Reshaping a minibinder for a DUF4920 domain-containing protein

The starting design is a 76-residue minibinder with three helices, and it rests mainly the first two against its target, a DUF4920 domain-containing protein. All structures and binding effects described here are predictions, not measurements.

Target sequence: MRQFNILIVTFMVFSAGMAQNKPLVNAKASQIDGGNSYFGTHFTDADVLTSDKMLGNYEKMSTKDTLASKFSGLVMEVCKVKGCWMKLQLGEGKETMVKFKDYGFFVPKELVGKEVIVNGLAFVEEMNIKDQRHYARDAGKTEEEIAGIIHVEKKYAFEADGVLIKE

Starting design: DEEILEYFYYLLAEARHMKYRYKRNKKEGNEAFVRRYRRRRRPMYRALRRLYDYLEKHGISVEPLDLERFKKLLKD

Here is the predicted structure of the unmutated complex.
Amino acid sequence: MRQFNILIVTFMVFSAGMAQNKPLVNAKASQIDGGNSYFGTHFTDADVLTSDKMLGNYEKMSTKDTLASKFSGLVMEVCKVKGCWMKLQLGEGKETMVKFKDYGFFVPKELVGKEVIVNGLAFVEEMNIKDQRHYARDAGKTEEEIAGIIHVEKKYAFEADGVLIKE
Amino acid sequence: DEEILEYFYYLLAEARHMKYRYKRNKKEGNEAFVRRYRRRRRPMYRALRRLYDYLEKHGISVEPLDLERFKKLLKD
Repeated sequence: MRQFNILIVTFMVFSAGMAQNKPLVNAKASQIDGGNSYFGTHFTDADVLTSDKMLGNYEKMSTKDTLASKFSGLVMEVCKVKGCWMKLQLGEGKETMVKFKDYGFFVPKELVGKEVIVNGLAFVEEMNIKDQRHYARDAGKTEEEIAGIIHVEKKYAFEADGVLIKE
Repeated sequence: DEEILEYFYYLLAEARHMKYRYKRNKKEGNEAFVRRYRRRRRPMYRALRRLYDYLEKHGISVEPLDLERFKKLLKD
């Protein structure tokens, strides 16, 4: 009779839930290969678009498009809280906001000024003035700061399933 | 623990903003956005719930307004 085993399995599942570890909040490479550090899912360091080529692809996209891409870019900014997003330079003073799939990994905060390769999905967003002001008010911005929001923003975005830092 | 609370606030704001945008994009027929939201929602809410469970277990207070926002978000 497996009733005894069912109780053991139930207890083990319950105990596992009670013994939860601290949430992952630090960057940890998923793989290191030849001095290269991979974060998230591994991908090949081949057929990598330049940032200028990637900008050309973004410029052809509408808000309804999604494009699988692998490209290199200079890291301009990393989330100060946890490395939960980064901004990569594209050509002509443009940038893309990179966020990580499933909130499943972070990048080191010390990436600013380094070149990285990202693999994932590119897309374009537009935020009208009303939406931008809504977010600013929700974030506690002053009425003066909110009043300064007077332009629609077109934003390039990227959901990375992997990041490669070359050493 | 301050880092966990800061990340909780960040992720809560992101989740609330994504839900707001989802409603608009669904009405406008932006299928690409809707698909991205549906794929991202479950992992995002799971991460947010785990952060809250940690904060609660360790007696770390969330600001009352944000706690209200979090509970409202989870109710659909």

Along binder helix 1, Tyr7 and Tyr10 lie against the target loop around Cys84, while Glu3, Glu14, Arg21 and Arg24 form salt bridges with target Lys82, Lys99, Glu125 and Asp131, respectively. From helix 2, Arg36 leans on target Phe123, Arg39 and Arg40 pair with target Glu159, and Pro43 and Met44 meet the target loop carrying Asp102 and Tyr103. Helix 3 adds a salt bridge from Arg69 to target Asp138.

Each candidate makes one or more replacements in the incumbent, the best binder so far, and is compared with it.

1. Does Pro43Lys weaken or strengthen the predicted association with the target? It weakens it greatly. Pro43, in helix 2, sits against target Asp102. Lysine might seem a natural partner for that acid, but the candidate has no reliable modelled placement. The site may need a compact residue more than a complementary charge.

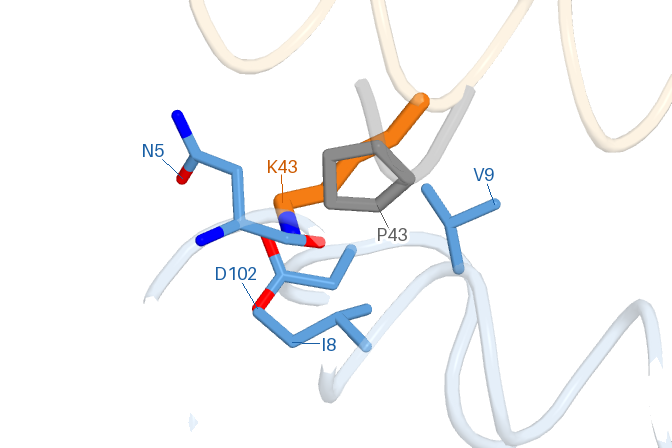
Pro43Lys, with the old side chain in gray, the new one in orange, and target Asn5, Ile8, Val9 and Asp102 in blue. Only one of the repeated predictions is pictured each time, with dashes for its possible hydrogen bonds; the discussion ignores those that don't recur across predictions.

2. In which direction does Ala32Arg/Val34Ile/Arg40Phe push predicted binding? Sharply downward. Within helix 2, Ala32 touches target Lys64, Val34 has no lasting contact, and Arg40 pairs with target Glu159. How the candidate docks is uncertain. Placing arginine beside a lysine and removing a salt bridge could both hurt, but their effects cannot be separated.

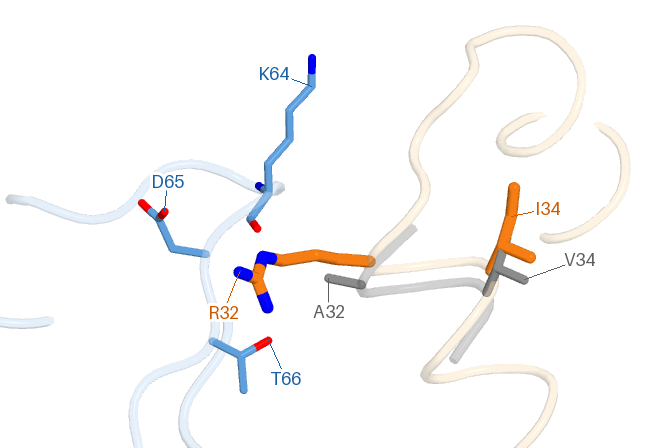
Ala32Arg/Val34Ile with target Lys64, Asp65 and Thr66.

3. What is the verdict on Met44Trp: tighter, looser or the same? Much looser, by prediction. The flexible Met44 of helix 2 fits against target Tyr103, and with tryptophan no convincing complex emerges. A broad, rigid ring is probably hard to accommodate beside that tyrosine.

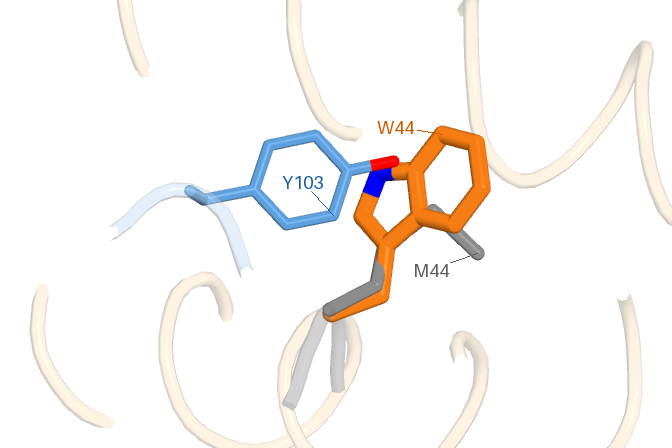
Met44Trp laid onto the earlier design's pose, with target Tyr103.

4. Where does His17Leu/Met44Tyr stand relative to the incumbent in computed binding? Far behind. His17, in helix 1, lies against target Tyr135 and hydrogen-bonds to target Asp138. Leucine's side chain cannot make that bond, and tyrosine puts another ring at binder position 44. The candidate's placement is unresolved, and either replacement could be responsible.

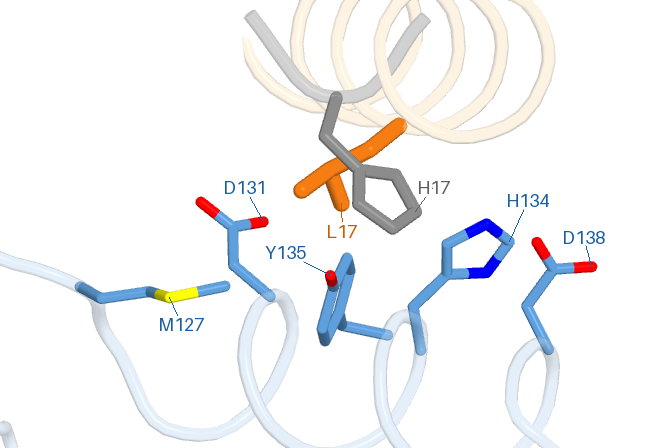
His17Leu with target Met127, Asp131, His134, Tyr135 and Asp138.

5. Is Arg40Phe/Pro43Arg/Arg69Glu expected to weaken or strengthen the association? To weaken it severely. The binder gives up the arginines that pair with target Glu159 and Asp138, along with the proline beside target Asp102. No dependable structure shows the new contacts, though poorer charge matching is a plausible contributor.

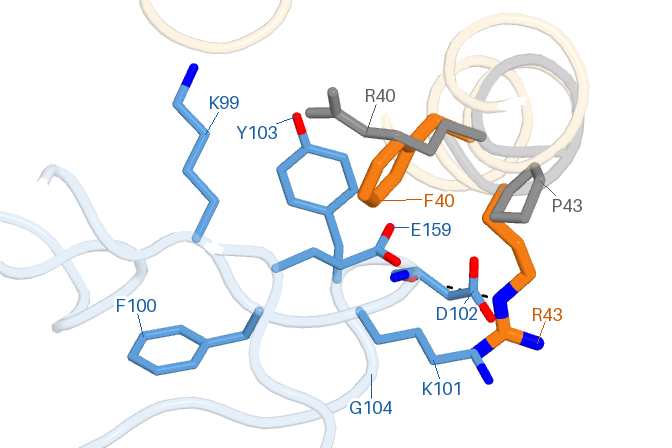
Arg40Phe/Pro43Arg with target Lys99 through Gly104 and Glu159.

6. Which way does Glu14Leu/Ala32Thr/Leu51Tyr move modelled binding? Steeply downward. Leucine cannot keep the salt bridge from binder Glu14 to target Lys99. In helix 2, larger side chains replace Ala32 against target Lys64 and Leu51 against target Pro23. Lost charge or crowding could explain the result, but the docking is too uncertain to tell.

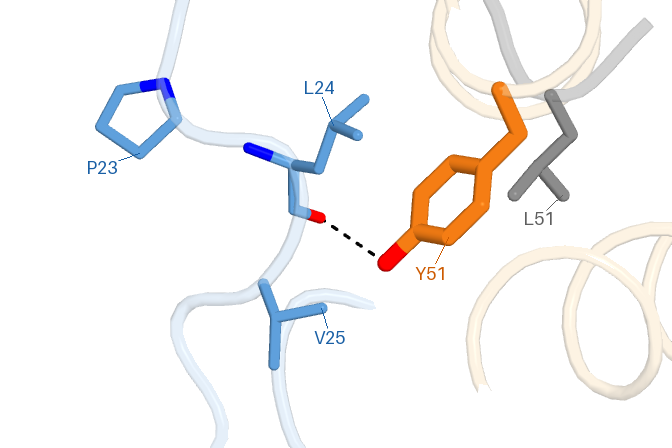
Leu51Tyr with target Pro23, Leu24 and Val25.

7. Is binding tighter, looser or the same with Arg21Met? Tighter, the prediction says. This helix 1 position trades its salt bridge with target Glu125 for packing against target Met127 and Asp131. Binder His17 also reaches Met127 and binder Glu3 pairs with target Lys109, while binder Ile4 leaves target Val25. A flexible, nonpolar side chain seems to suit the surface around Met127. This candidate becomes the incumbent.

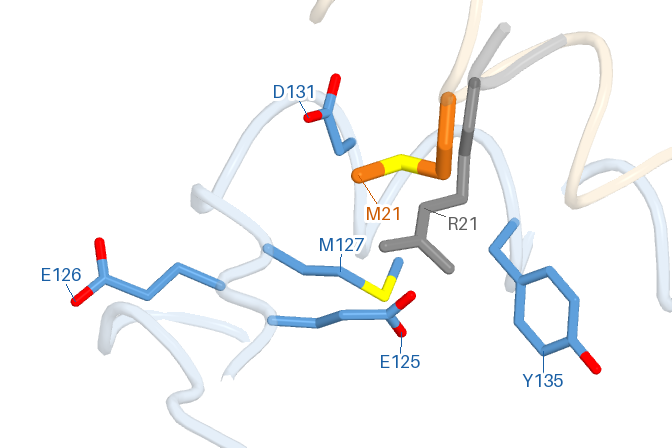
Arg21Met with target Glu125, Met127, Asp131 and Tyr135.

8. Where does Arg36Gln place against the incumbent in predicted binding? A long way behind. Arg36, in helix 2, lies against Phe123 on a target strand, whereas glutamine only grazes that ring and target Thr66. Binder Asp1 also loses a salt bridge to target Lys22. Arginine's length and flat, charged tip probably cover an aromatic ring better than the shorter amide can.

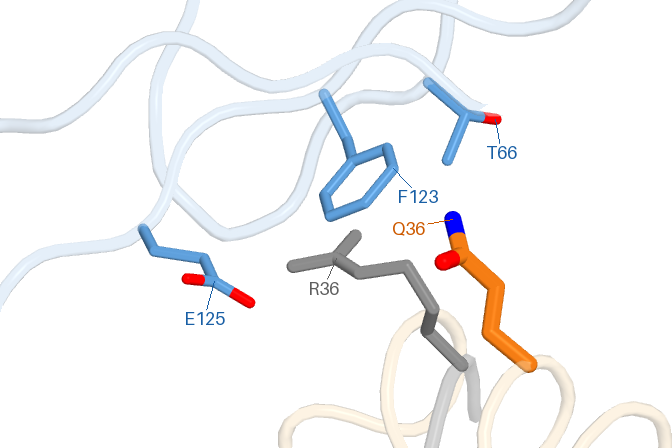
Arg36Gln with target Thr66, Phe123 and Glu125.

9. Does Tyr10Phe/Arg69His weaken or strengthen the computed association? It weakens it greatly. Phenylalanine keeps the helix 1 packing against target Cys84 and Trp85, but histidine drops the helix 3 salt bridge to target Asp138. Binder Arg40 also ends up near target Lys99, a like charge. These electrostatic changes may matter, although the missing tyrosine hydroxyl cannot be ruled out.

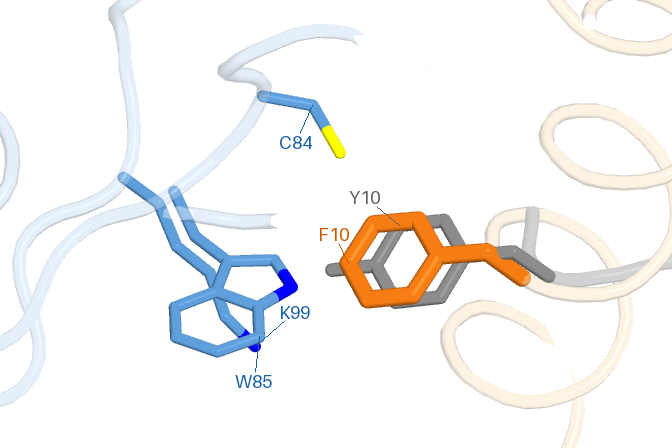
Tyr10Phe with target Cys84, Trp85 and Lys99.

10. In which direction does Arg50Leu push expected binding? Downward. Arg50, in helix 2, has no persistent partner on the target, and leucine merely brushes target Pro23. The contacts do not explain the decline.

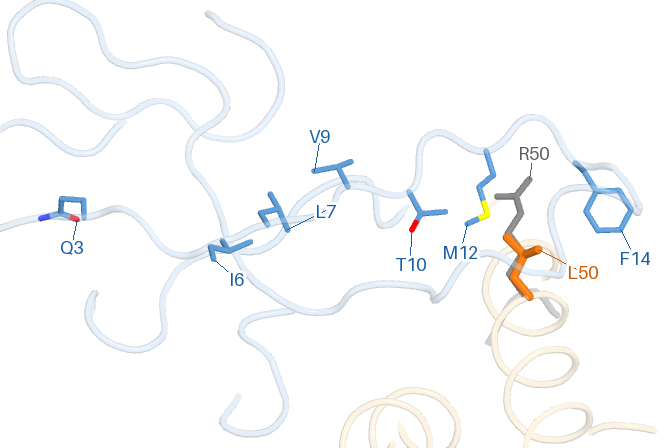
Arg50Leu with target residues including Ile6, Leu7, Val9 and Thr10.

11. What is the verdict on Met44Tyr alone: tighter, looser or the same? Far looser in the prediction. Methionine's contact with target Tyr103 gives way to a complex with no trustworthy arrangement. Together with the tryptophan result, this suggests that binder position 44 tolerates large aromatic rings poorly.

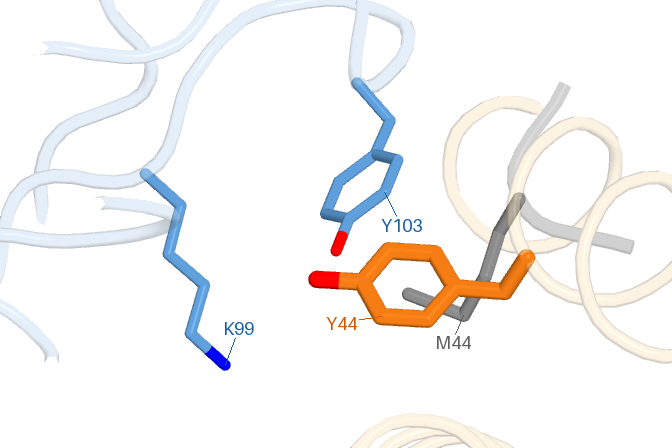
Met44Tyr with target Lys99 and Tyr103.

12. How does Met21Leu/Pro43Arg/His58Tyr compare with the incumbent in modelled binding? It trails badly. Binder Met21 contacts target Met127 and Asp131, Pro43 meets target Asp102, and His58 in helix 2 has no regular partner. The new contacts cannot be assigned reliably. Suspicion falls on losing Pro43, since every candidate without it has fared poorly, but the other replacements may contribute.

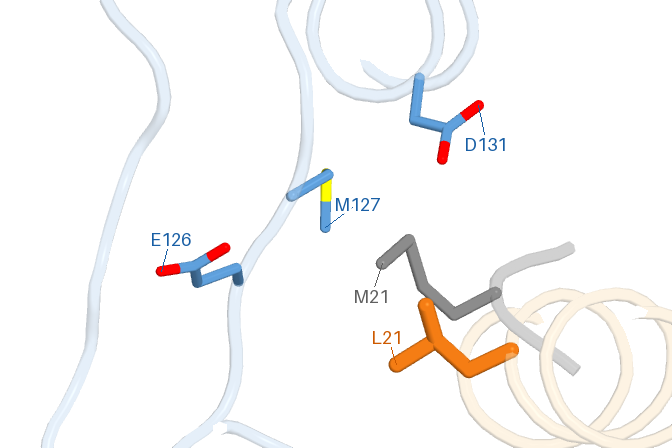
Met21Leu with target Glu126, Met127 and Asp131.

13. Does Met44Arg/Leu74Glu weaken or strengthen the predicted association? It strengthens it. Arg44 keeps the packing against target Tyr103 and adds a hydrogen bond to it. Binder Glu14 and Arg40 now press on that ring too, and Arg40 bonds to the backbone of target Phe100. Arginine may work because it is flexible like methionine but has a polar tip. Position 74, in helix 3, makes no sustained contact before or after, though an indirect effect is possible. Binder Asp1 again loses target Lys22, so that pairing looks dispensable. Both replacements are carried forward.

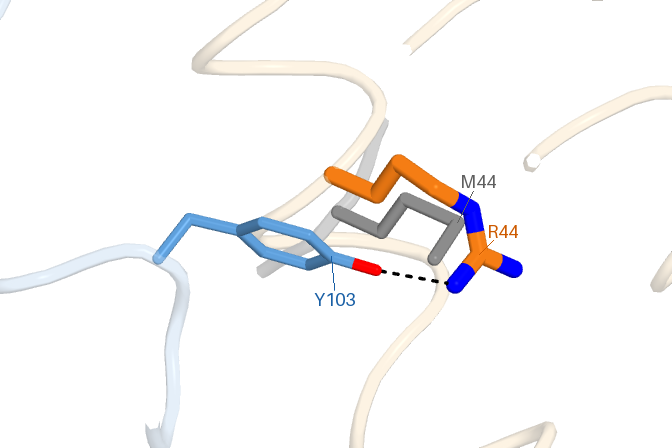
Met44Arg with target Tyr103.

14. Which way does His17Tyr/Arg44Tyr/Arg50Phe push computed binding? Far downward. In the incumbent, His17 nestles against target Met127 and Tyr135, Arg44 bonds to target Tyr103, and Arg50 skims target Pro23. With the new rings, the binder finds no clear seat. This fits the earlier trouble with tyrosine at position 44, without clearing the other replacements.

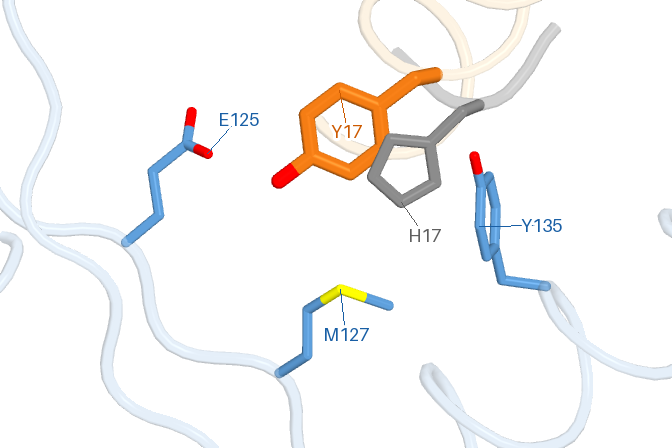
His17Tyr laid onto the earlier design's pose, with target Glu125, Met127 and Tyr135.

15. Is Tyr10Arg/Arg24Leu predicted to make binding tighter, looser or the same? Much looser. Helix 1 loses both the ring that covers target Cys84 and Trp85 and the arginine that pairs with target Asp131. The resulting orientation is doubtful, and either loss might account for the decline.

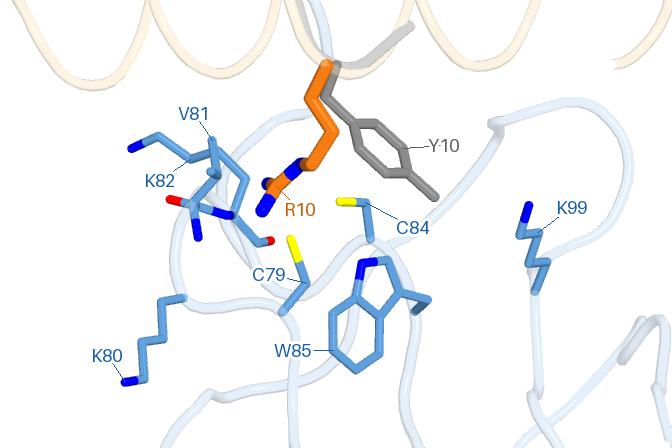
Tyr10Arg laid onto the earlier design's pose, with target residues including Lys82, Cys84, Trp85 and Lys99.

16. Where does Arg41Lys/Ala47Leu/Tyr52Arg stand relative to the incumbent in expected binding? Ahead of it. All three sit in helix 2. Ala47 scarcely reaches target Tyr103, while leucine settles against it; positions 41 and 52 hold no steady contact in either form. Binder Asn30 gains a hydrogen bond to target Thr63, while His17 parts from target Met127 and Arg69 from target Asp138. Fuller nonpolar packing around Tyr103 is a reasonable explanation, although leucine is not tested alone. All three replacements enter the incumbent.

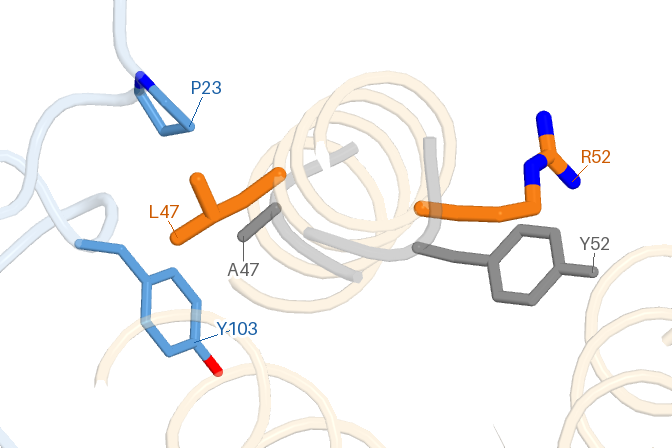
Ala47Leu/Tyr52Arg with target Pro23 and Tyr103.

17. Does Arg38Glu/Arg40Gln/Arg44Met weaken or strengthen the modelled association? It weakens it greatly. Binder Gln40 offers target Glu159 a hydrogen bond in place of a salt bridge, and lets go of target Phe100 and Tyr103. Met44 still touches Tyr103 but no longer hydrogen-bonds to it. Binder Glu14 also loses Tyr103, and Asn30 loses target Thr63, while position 38 remains without a stable partner. The dismantled polar network around Tyr103 is the likely cost, though no single replacement can be blamed.

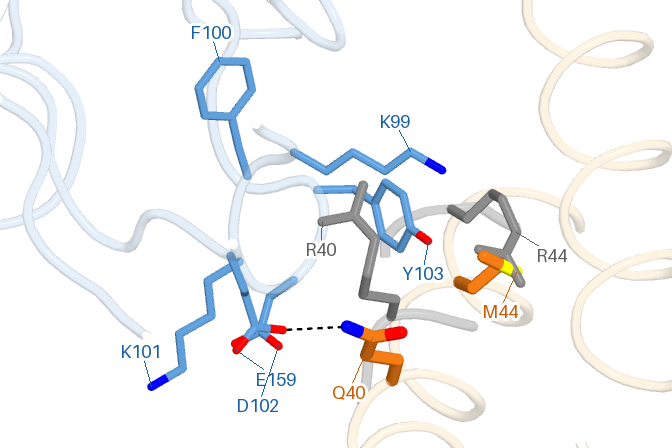
Arg40Gln/Arg44Met with target Lys99 through Tyr103 and Glu159.

18. In which direction does Phe33Pro push predicted binding? Downward. Early in helix 2, a glancing contact with target Glu125 becomes an equally faint one with target Thr63. Binder Asn30 loses its hydrogen bond to Thr63, and Arg40 comes against target Lys99. Proline restricts the backbone and may shift the adjoining binder loop that carries Asn30.

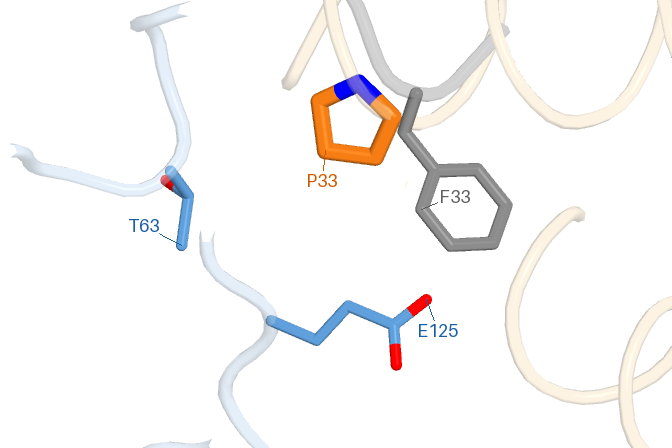
Phe33Pro with target Thr63 and Glu125.

The best design overall is candidate 16, which carries Arg21Met/Arg41Lys/Met44Arg/Ala47Leu/Tyr52Arg/Leu74Glu. It is predicted to bind far better than the starting design, and its interface is modelled with confidence.

Final design: DEEILEYFYYLLAEARHMKYMYKRNKKEGNEAFVRRYRRRKRPRYRLLRRLRDYLEKHGISVEPLDLERFKKLEKD

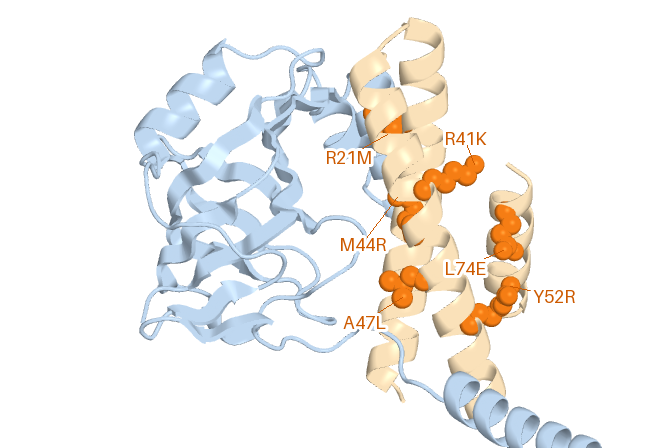
The whole final complex, with the target in pale blue, the binder in pale orange, and side chains that differ from the start as orange spheres.

The predictions favor a binder that surrounds target Tyr103 with both nonpolar packing and hydrogen bonds. Binder Leu11, Pro43 and Leu47 supply packing, while Glu14, Arg40 and Arg44 lie against the tyrosine and bond to it. Matching charges border this site, with binder Glu14 facing target Lys99, and Arg39 and Arg40 facing target Glu159. Earlier in helix 2, arginine is favored over glutamine at position 36, against target Phe123.

On helix 1, the favored design keeps aromatic Tyr7 and Tyr10 against the target loop around Cys84, and His17 and Tyr20 against target Tyr135. It pairs Glu3 with target Lys82 and Arg24 with target Asp131. At binder position 21, methionine beside target Met127 is preferred even at the price of a salt bridge.

The predictions argue against large aromatic rings at binder position 44, long basic side chains in place of Pro43, proline at 33 and leucine at 50. Candidates that replace Tyr10, Glu14, His17, Arg24 or Arg40 also fare poorly, although that evidence comes only from combined replacements and is less certain for any one position.